Mutating a minibinder against a bacterial esterase

The target is the lysophospholipase L1-like esterase from Scopulibacillus darangshiensis.

Target sequence: MGCMVEMKIVCFGDSVTRGISFVRGRIRILKENYPALLQKKLGSEHNVINKGVFNDNSDLLLSRLDKDVLSLKPQVVLIHIGGNDCNFHWDQVESCPEEDHAAIVPLERYINNIKKMAERIKAAGAEPVLFTLVPIDPARYYKYLMTMYKSAIAHWIGLCGGIGYWHGLYNRALNEWITSSGIRSIDIRNAFKGKADLNDLINDDGIHPSAEGYSAIADIVADQLRLLKIEPVQQ

Starting binder sequence: MTEKEKAEAIVKKGKEILKEILKEDKLDVDEVAEVANAVFYGEDIIDGDADKYDDDFGYEDMTDEQLRILIREVLA

Co-folded model of the target and the binder:
């Protein structure tokens, strides 16, 4: 008698989904990322598939939704995206520091992309579950950006109100849409802040979770899936 | 050569190759993945903790711009 997979769960997102961390000043992928740890917590009855891609944004997620997610016919799709959407083309900012710059994915398009993903996932018979944004450390991230793009970008960062404010703007808009739409969600941002000292959960680059951070994410997600009583939508 | 000395040579050469790749108008995703992973492999040996890490950043789904960002982070 073989082991049966009860649910196929696709984790869809960027570096945080893929499991990228910052270890001894270098980016690496931890084998114990949140999807892998979630798989261990849920047991062999479920199949947790990691579809995170380094540096992805919501435009890019939407473009690969069919190939990387819907083709797998999952029951649940866990979506974490937005950290790169609110960023800028920092090389362009550095080159033209006095010009106005658009976010990589402007806020209205970011929300529209989320709406489209959710609609298409539901239309395919799967349940989309949307995460709020994992927090960043703005001071550490600013320092990290300075090692790559020099001080020329500081002017634009100031005009945007700072990295922390700008990231928070995207998270706030996301929360407003979650509330108005009633989409199933996991408030990872607030739960993550409640788990431990943020200095231990976010690495020195200010944006990628530590090993402890990924463990905290996996714990939160496992608990929330049980509380939400998510059942696959039958086709 | 010791295993660590071999790893140091791989890292040095891989970073040199990545610097040259960064100069190209359009990047070859397979070439980037092969060279970046060789650098990661060498660094993992030097640090002595290779069993904690994976090597698939989602290369086949990356745009040219994303590959360039990754290379810069590897070179940093």
């Amino acid at each position: 008698m073989g082991c049966m997979v009860e649910m196929k769960i696709v984790c869809f997102g960027d570096s945080v989904t893929r499991g990228i961390s910052f270890v001894r000043g270098r980016i690496r992928i931890l084998k114990e990322n949140y999807p892998a740890l979630l798989q261990k917590k849920l047991g062999s009855e479920h199949n947790v598939i990691n579809k995170g891609v380094f540096n992805d944004n919501s435009d890019l997620l939407l473009s690969r939704l069919d190939k990387d997610v819907l083709s797998l016919k999952p029951q649940v799709v866990l979506i974490h995206i937005g950290g790169n959407d609110c960023n800028f083309h920092w090389d362009q900012v550095e080159s033209c520091p006095e010009e106005d710059h658009a976010a990589i994915v402007p806020l209205e398009r970011y929300i529209n992309n989320i709406k489209k993903m959710a609609e298409r996932i539901k239309a395919a018979g799967a349940e989309p579950v949307l995460f709020t944004l994992v927090p960043i450390d703005p001071a550490r991230y600013y320092k990290y950006l300075m090692t790559m793009y020099k001080s020329a970008i500081a002017h634009w960062i100031g005009l945007c109100g700072g990295i922390g404010y700008w990231h928070g703007l995207y998270n706030r808009a996301l929360n407003e849409w979650i509330t108005s739409s009633g989409i199933r969600s996991i408030d990872i941002r607030n739960a993550f802040k409640g788990k431990a000292d943020l200095n231990d959960l976010i690495n020195d680059d200010g944006i990628h979770p530590s090993a402890e951070g990924y463990s905290a994410i996996a714990d939160i997600v496992a608990d929330q899936l049980r509380l939400l009583k998510i059942e696959p939508v039958q086709q | 050569m010791t295993e660590k000395e071999k790893a140091e040579a791989i890292v040095k050469k891989g970073k040199e190759i990545l610097k040259e790749i960064l100069k190209e108008d359009k990047l070859d995703v397979d070439e980037v993945a092969e060279v970046a992973n060789a650098v990661f492999y060498g660094e993992d040996i030097i640090d002595g903790d290779a069993d904690k890490y994976d090597d698939d950043f989602g290369y086949e789904d990356m745009t040219d711009e994303q590959l360039r960002i990754l290379i810069r982070e590897v070179l940093a």

Every structure here is a computer model, and every effect on binding is predicted from those models rather than measured.

What happens when the binder changes from D to P at position 56? Predicted binding is far weaker. In the starting design, this loop residue hydrogen bonds through its backbone to the target's R18. Proline restricts backbone shape and may distort the loop, but the variant has no reliable pose to confirm that.

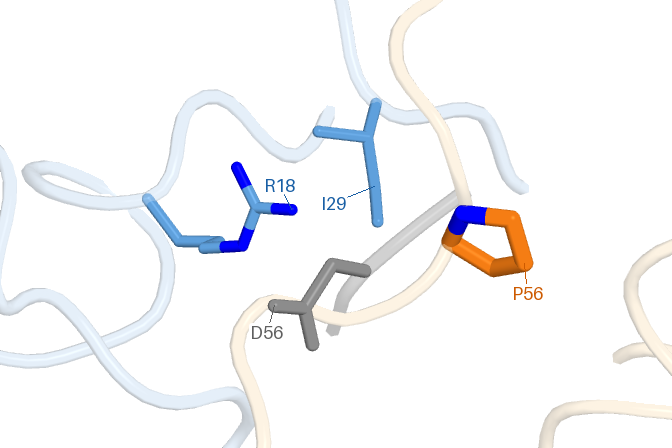
D to P at position 56, with the old side chain gray, the new one orange, and target residues R18 and I29 blue. Here and below, any dashes link polar atoms that lie close in one sampled model; only those that persist from model to model count as bonds in the text.

How about D to W at position 56? This also scores far below the starting design, and its placement is uncertain. Since two very different replacements fail, the loop may need a small, acidic residue near the target's positively charged R18.

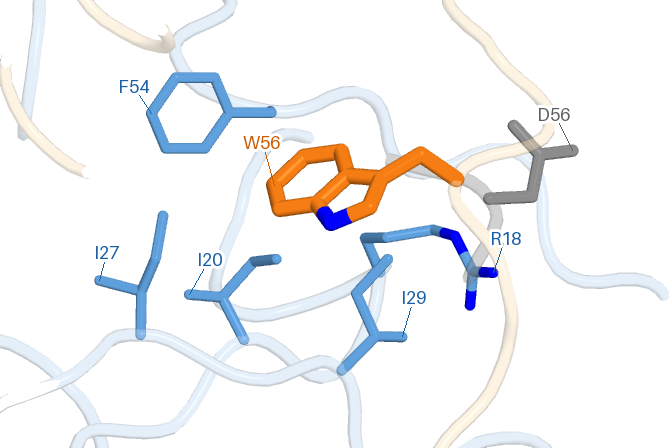
D to W at position 56, with target residues R18, I20, I27, I29 and F54.

Next along the loop, what does F to S at position 57 do? It greatly weakens predicted binding. The phenylalanine nestles among the target's I20, I27, I29 and F54, whereas serine only grazes I29. A small polar side chain probably leaves this hydrophobic patch uncovered.

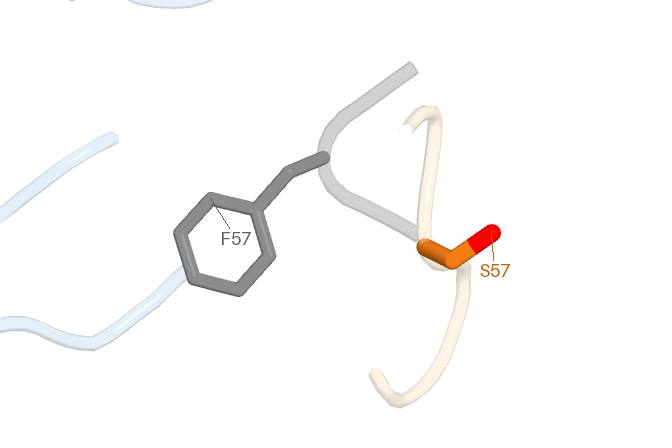
F to S at position 57, with the old binder laid onto the new pose.

Does R to E at position 72 make a difference? The score is about the same, so the starting design remains the current lead. Neither side chain makes a lasting target contact from this spot in the third helix, which may be why reversing the charge is tolerated.

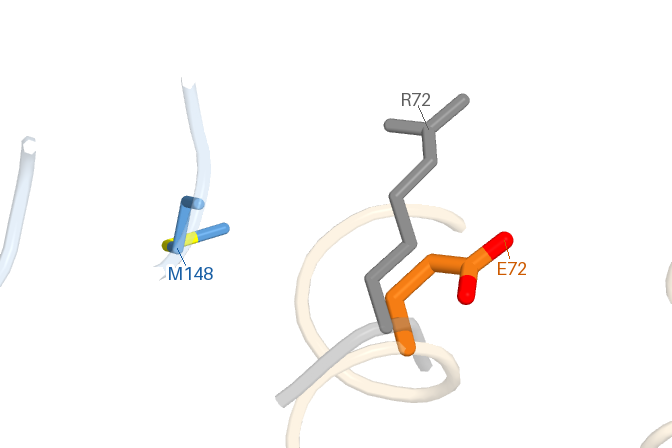
R to E at position 72, with target residue M148.

What comes of pairing Y to S at position 53 with D to K at position 61? The variant scores below the current lead. Serine gives up the tyrosine's packing against the target's V23, R28 and L30. Lysine trades a salt bridge with target K67 for one with D68, but sits near the similarly charged K51. Either loop mutation could be responsible.

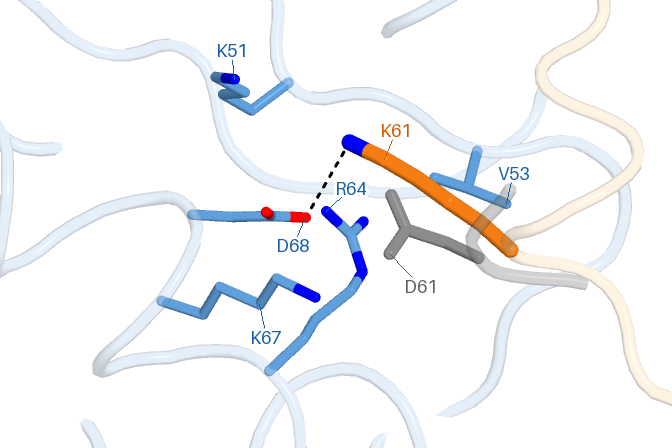
D to K at position 61, with target residues K51, V53, R64, K67 and D68.

And Y to Q at position 53, on its own? Predicted binding is weaker. Glutamine still lies against target R28 but loses V23 and L30, and the binder's F57 loses its contacts with target F54. The aromatic ring seems both to cover its own patch and to help position the loop.

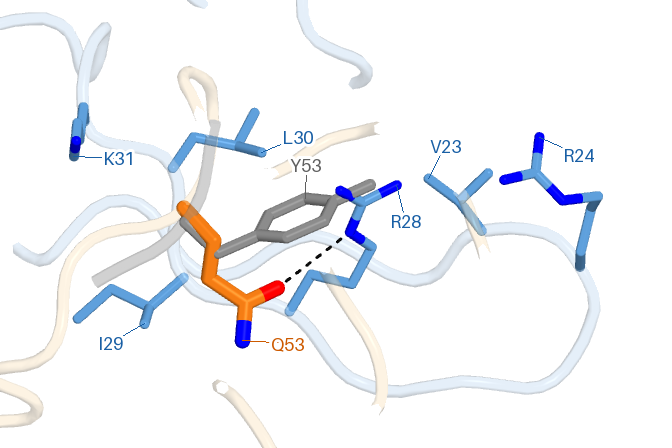
Y to Q at position 53, with target residues including V23, R28 and L30.

How does K to G at position 15 fare alongside Q to L at position 66? The pair scores far below the current lead, with no trustworthy pose. Q66, in the binder's third helix, hydrogen bonds to target D56 and the backbone of F54 and N55, which leucine's side chain cannot do. Binder K15 has no steady target contact, but glycine could loosen the first helix, so the blame cannot be assigned.

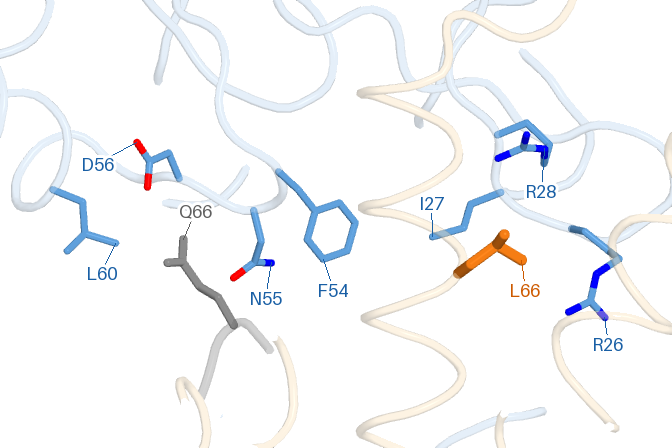
Q to L at position 66, laid onto the earlier design's pose, with target residues including F54, N55 and D56.

What about F to V at position 40 with Y to A at position 53? Predicted binding is much weaker, and the binder cannot be placed with confidence. Both original rings, one in the second helix and one in the loop, rest against target R28. Shrinking them plausibly removes too much contact surface, though their separate costs are unknown.

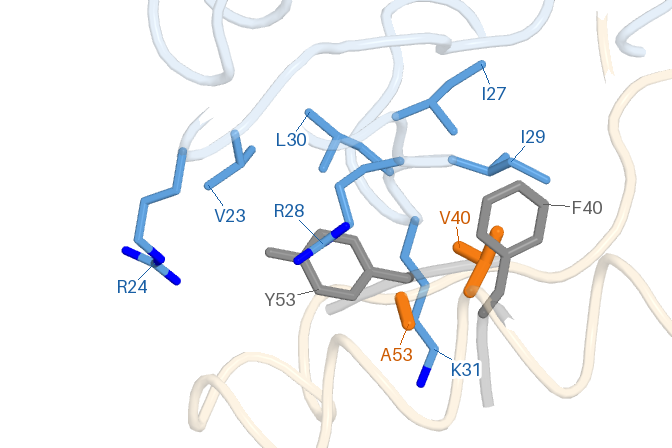
Y to A at position 53 and F to V at position 40, with target residues including V23, R28 and L30.

What follows from G to E at position 58? The variant scores above the starting design and becomes the current lead. Glycine only brushes target V53, while glutamate reaches from the loop to form a salt bridge with R18. The binder's D55 also gains one with target R28. These charge pairs appear to outweigh a few contacts lost elsewhere in the loop.

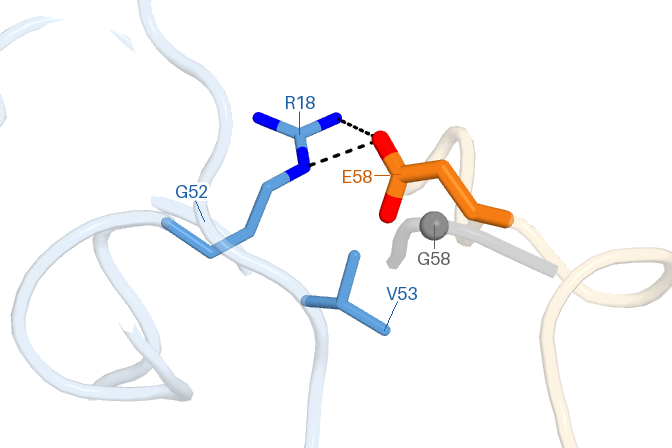
G to E at position 58, with target residues R18, G52 and V53.

With E58 carried forward, what does E to R at position 73 do? Predicted binding weakens. From the third helix, arginine still touches target I27 and Y144 and adds M148, but it loses the glutamate's hydrogen bond to Y144 and its contact with F54. The bridge from binder E58 to target R18 also disappears, so part of the cost may be indirect.

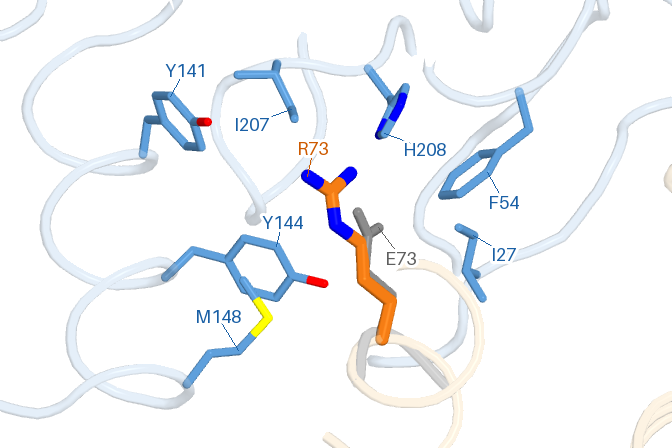
E to R at position 73, with target residues including I27, F54, Y144 and M148.

Where does Q to G at position 66 land? Far below the current lead. The glutamine's hydrogen bonds to target F54, N55 and D56 vanish, and the binder's D55 loses its hold on target R28 and I29. Glycine has no side chain to offer and may also destabilize the helix.

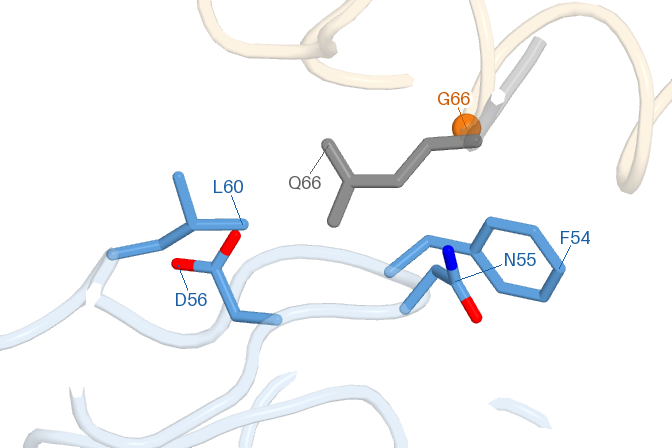
Q to G at position 66, with target residues F54, N55, D56 and L60.

How does the loop respond to D to P at position 55? Predicted binding is far weaker, and no dependable pose emerges. In the current lead, this aspartate pairs with target R28 and hydrogen bonds to the backbone of I29. Proline lacks both the charge and a backbone NH, and its rigid ring may bend the loop out of register.

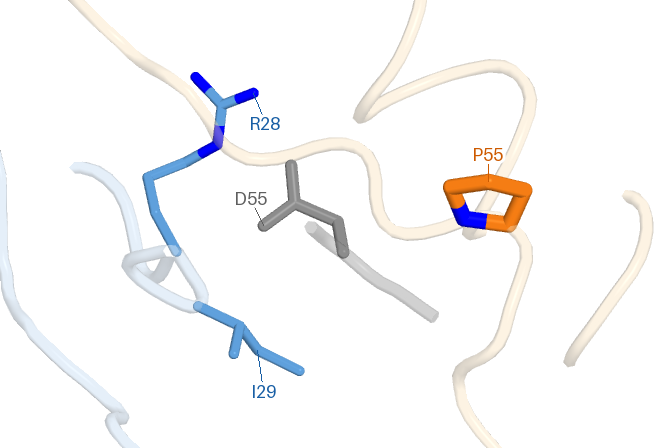
D to P at position 55, laid onto the earlier design's pose, with target residues R28 and I29.

What about its neighbor, with D to Q at position 54? This scores below the current lead. Glutamine keeps the backbone hydrogen bond to target I29 and even adds packing there, so its own contacts do not explain the drop. The cost may lie nearby, where binder D55 loses its hydrogen bond to target I29 and binder F57 slips off target F54.

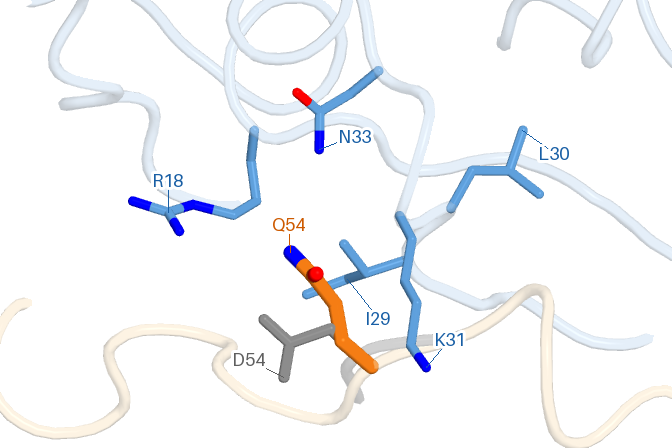
D to Q at position 54, with target residues including R18, I29 and K31.

What is the effect of Q to R at position 66? Predicted binding is weaker. Arginine forms a salt bridge with target D56 but gives up the hydrogen bonds to the backbone of F54 and N55. Bonding to that backbone seems to matter more here than matching the nearby charge.

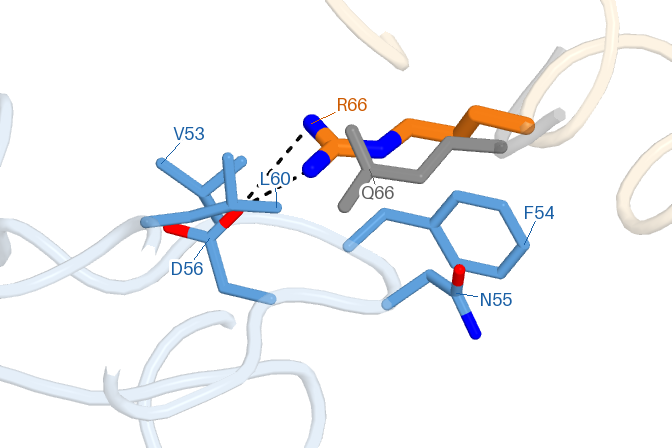
Q to R at position 66, with target residues including F54, N55 and D56.

What happens with E to A at position 43 plus Q to N at position 66? The variant scores above the current lead, and both mutations are carried forward. Alanine, in the second helix, still touches target R26 but loses the salt bridge to it. Asparagine keeps an amide on a shorter arm and hydrogen bonds to both the backbone and side chain of target N55. That may be a neater fit, but neither mutation is tested alone.

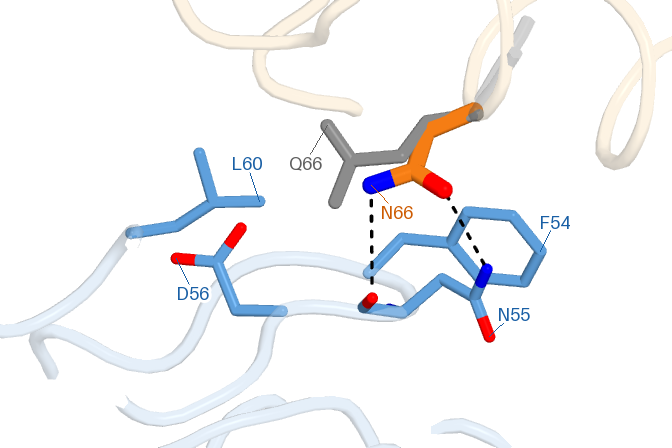
Q to N at position 66, with target residues F54, N55, D56 and L60.

From there, what does A to W at position 43 bring? Predicted binding is stronger, making this the current lead. Alanine touches only target R26, whereas tryptophan spans R26 and R28, and the backbone of binder F40 gains a hydrogen bond to target R28. Broad aromatic rings sit well against arginine's flat, charged end, which may explain the gain.

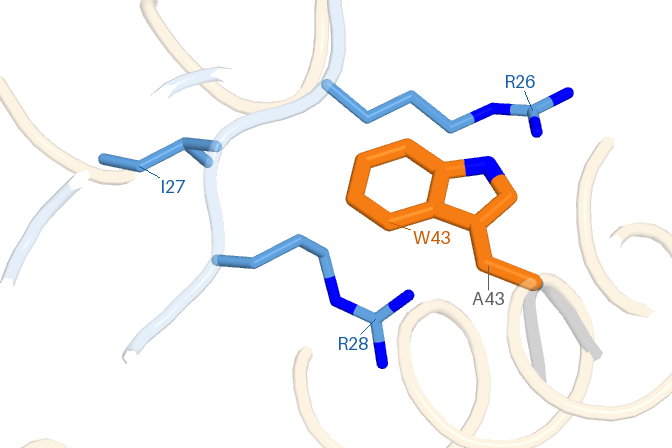
A to W at position 43, with target residues R26, I27 and R28.

This last variant is the best overall and scores far above the starting design. It carries E to W at position 43, G to E at position 58 and Q to N at position 66, and its interface is modelled with confidence.

Final binder sequence: MTEKEKAEAIVKKGKEILKEILKEDKLDVDEVAEVANAVFYGWDIIDGDADKYDDDFEYEDMTDENLRILIREVLA

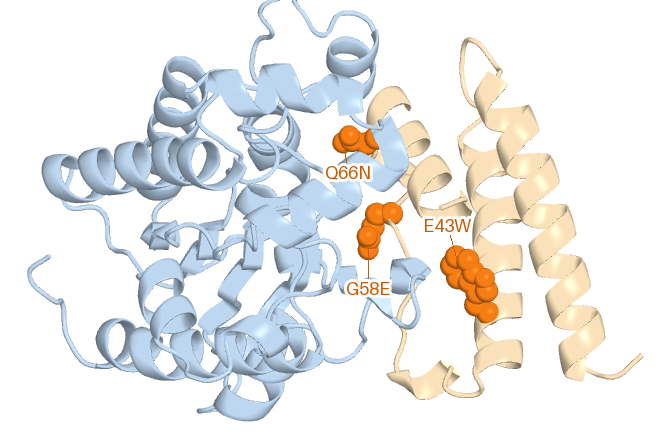
The final complex, with the target pale blue, the binder pale orange, and side chains that differ from the start as orange spheres.

Against this target, the predictions favor a binder that combines acidic and aromatic side chains. The target's R18, R24, R26 and R28 are met by the binder's D44, D47, D49, D54, D55 and E58. Large rings suit binder position 57, on the hydrophobic patch around target I29 and F54, position 53, against V23 and L30, and position 43, across R26 and R28. Position 66 favors an amide that can bond to the target backbone at N55, and position 73 does better with glutamate, bonded to target Y144, than with arginine.

The predictions argue against proline at binder positions 55 and 56, tryptophan at 56, glutamine at 54, smaller polar replacements for the rings at 53 and 57, and glycine or arginine at 66.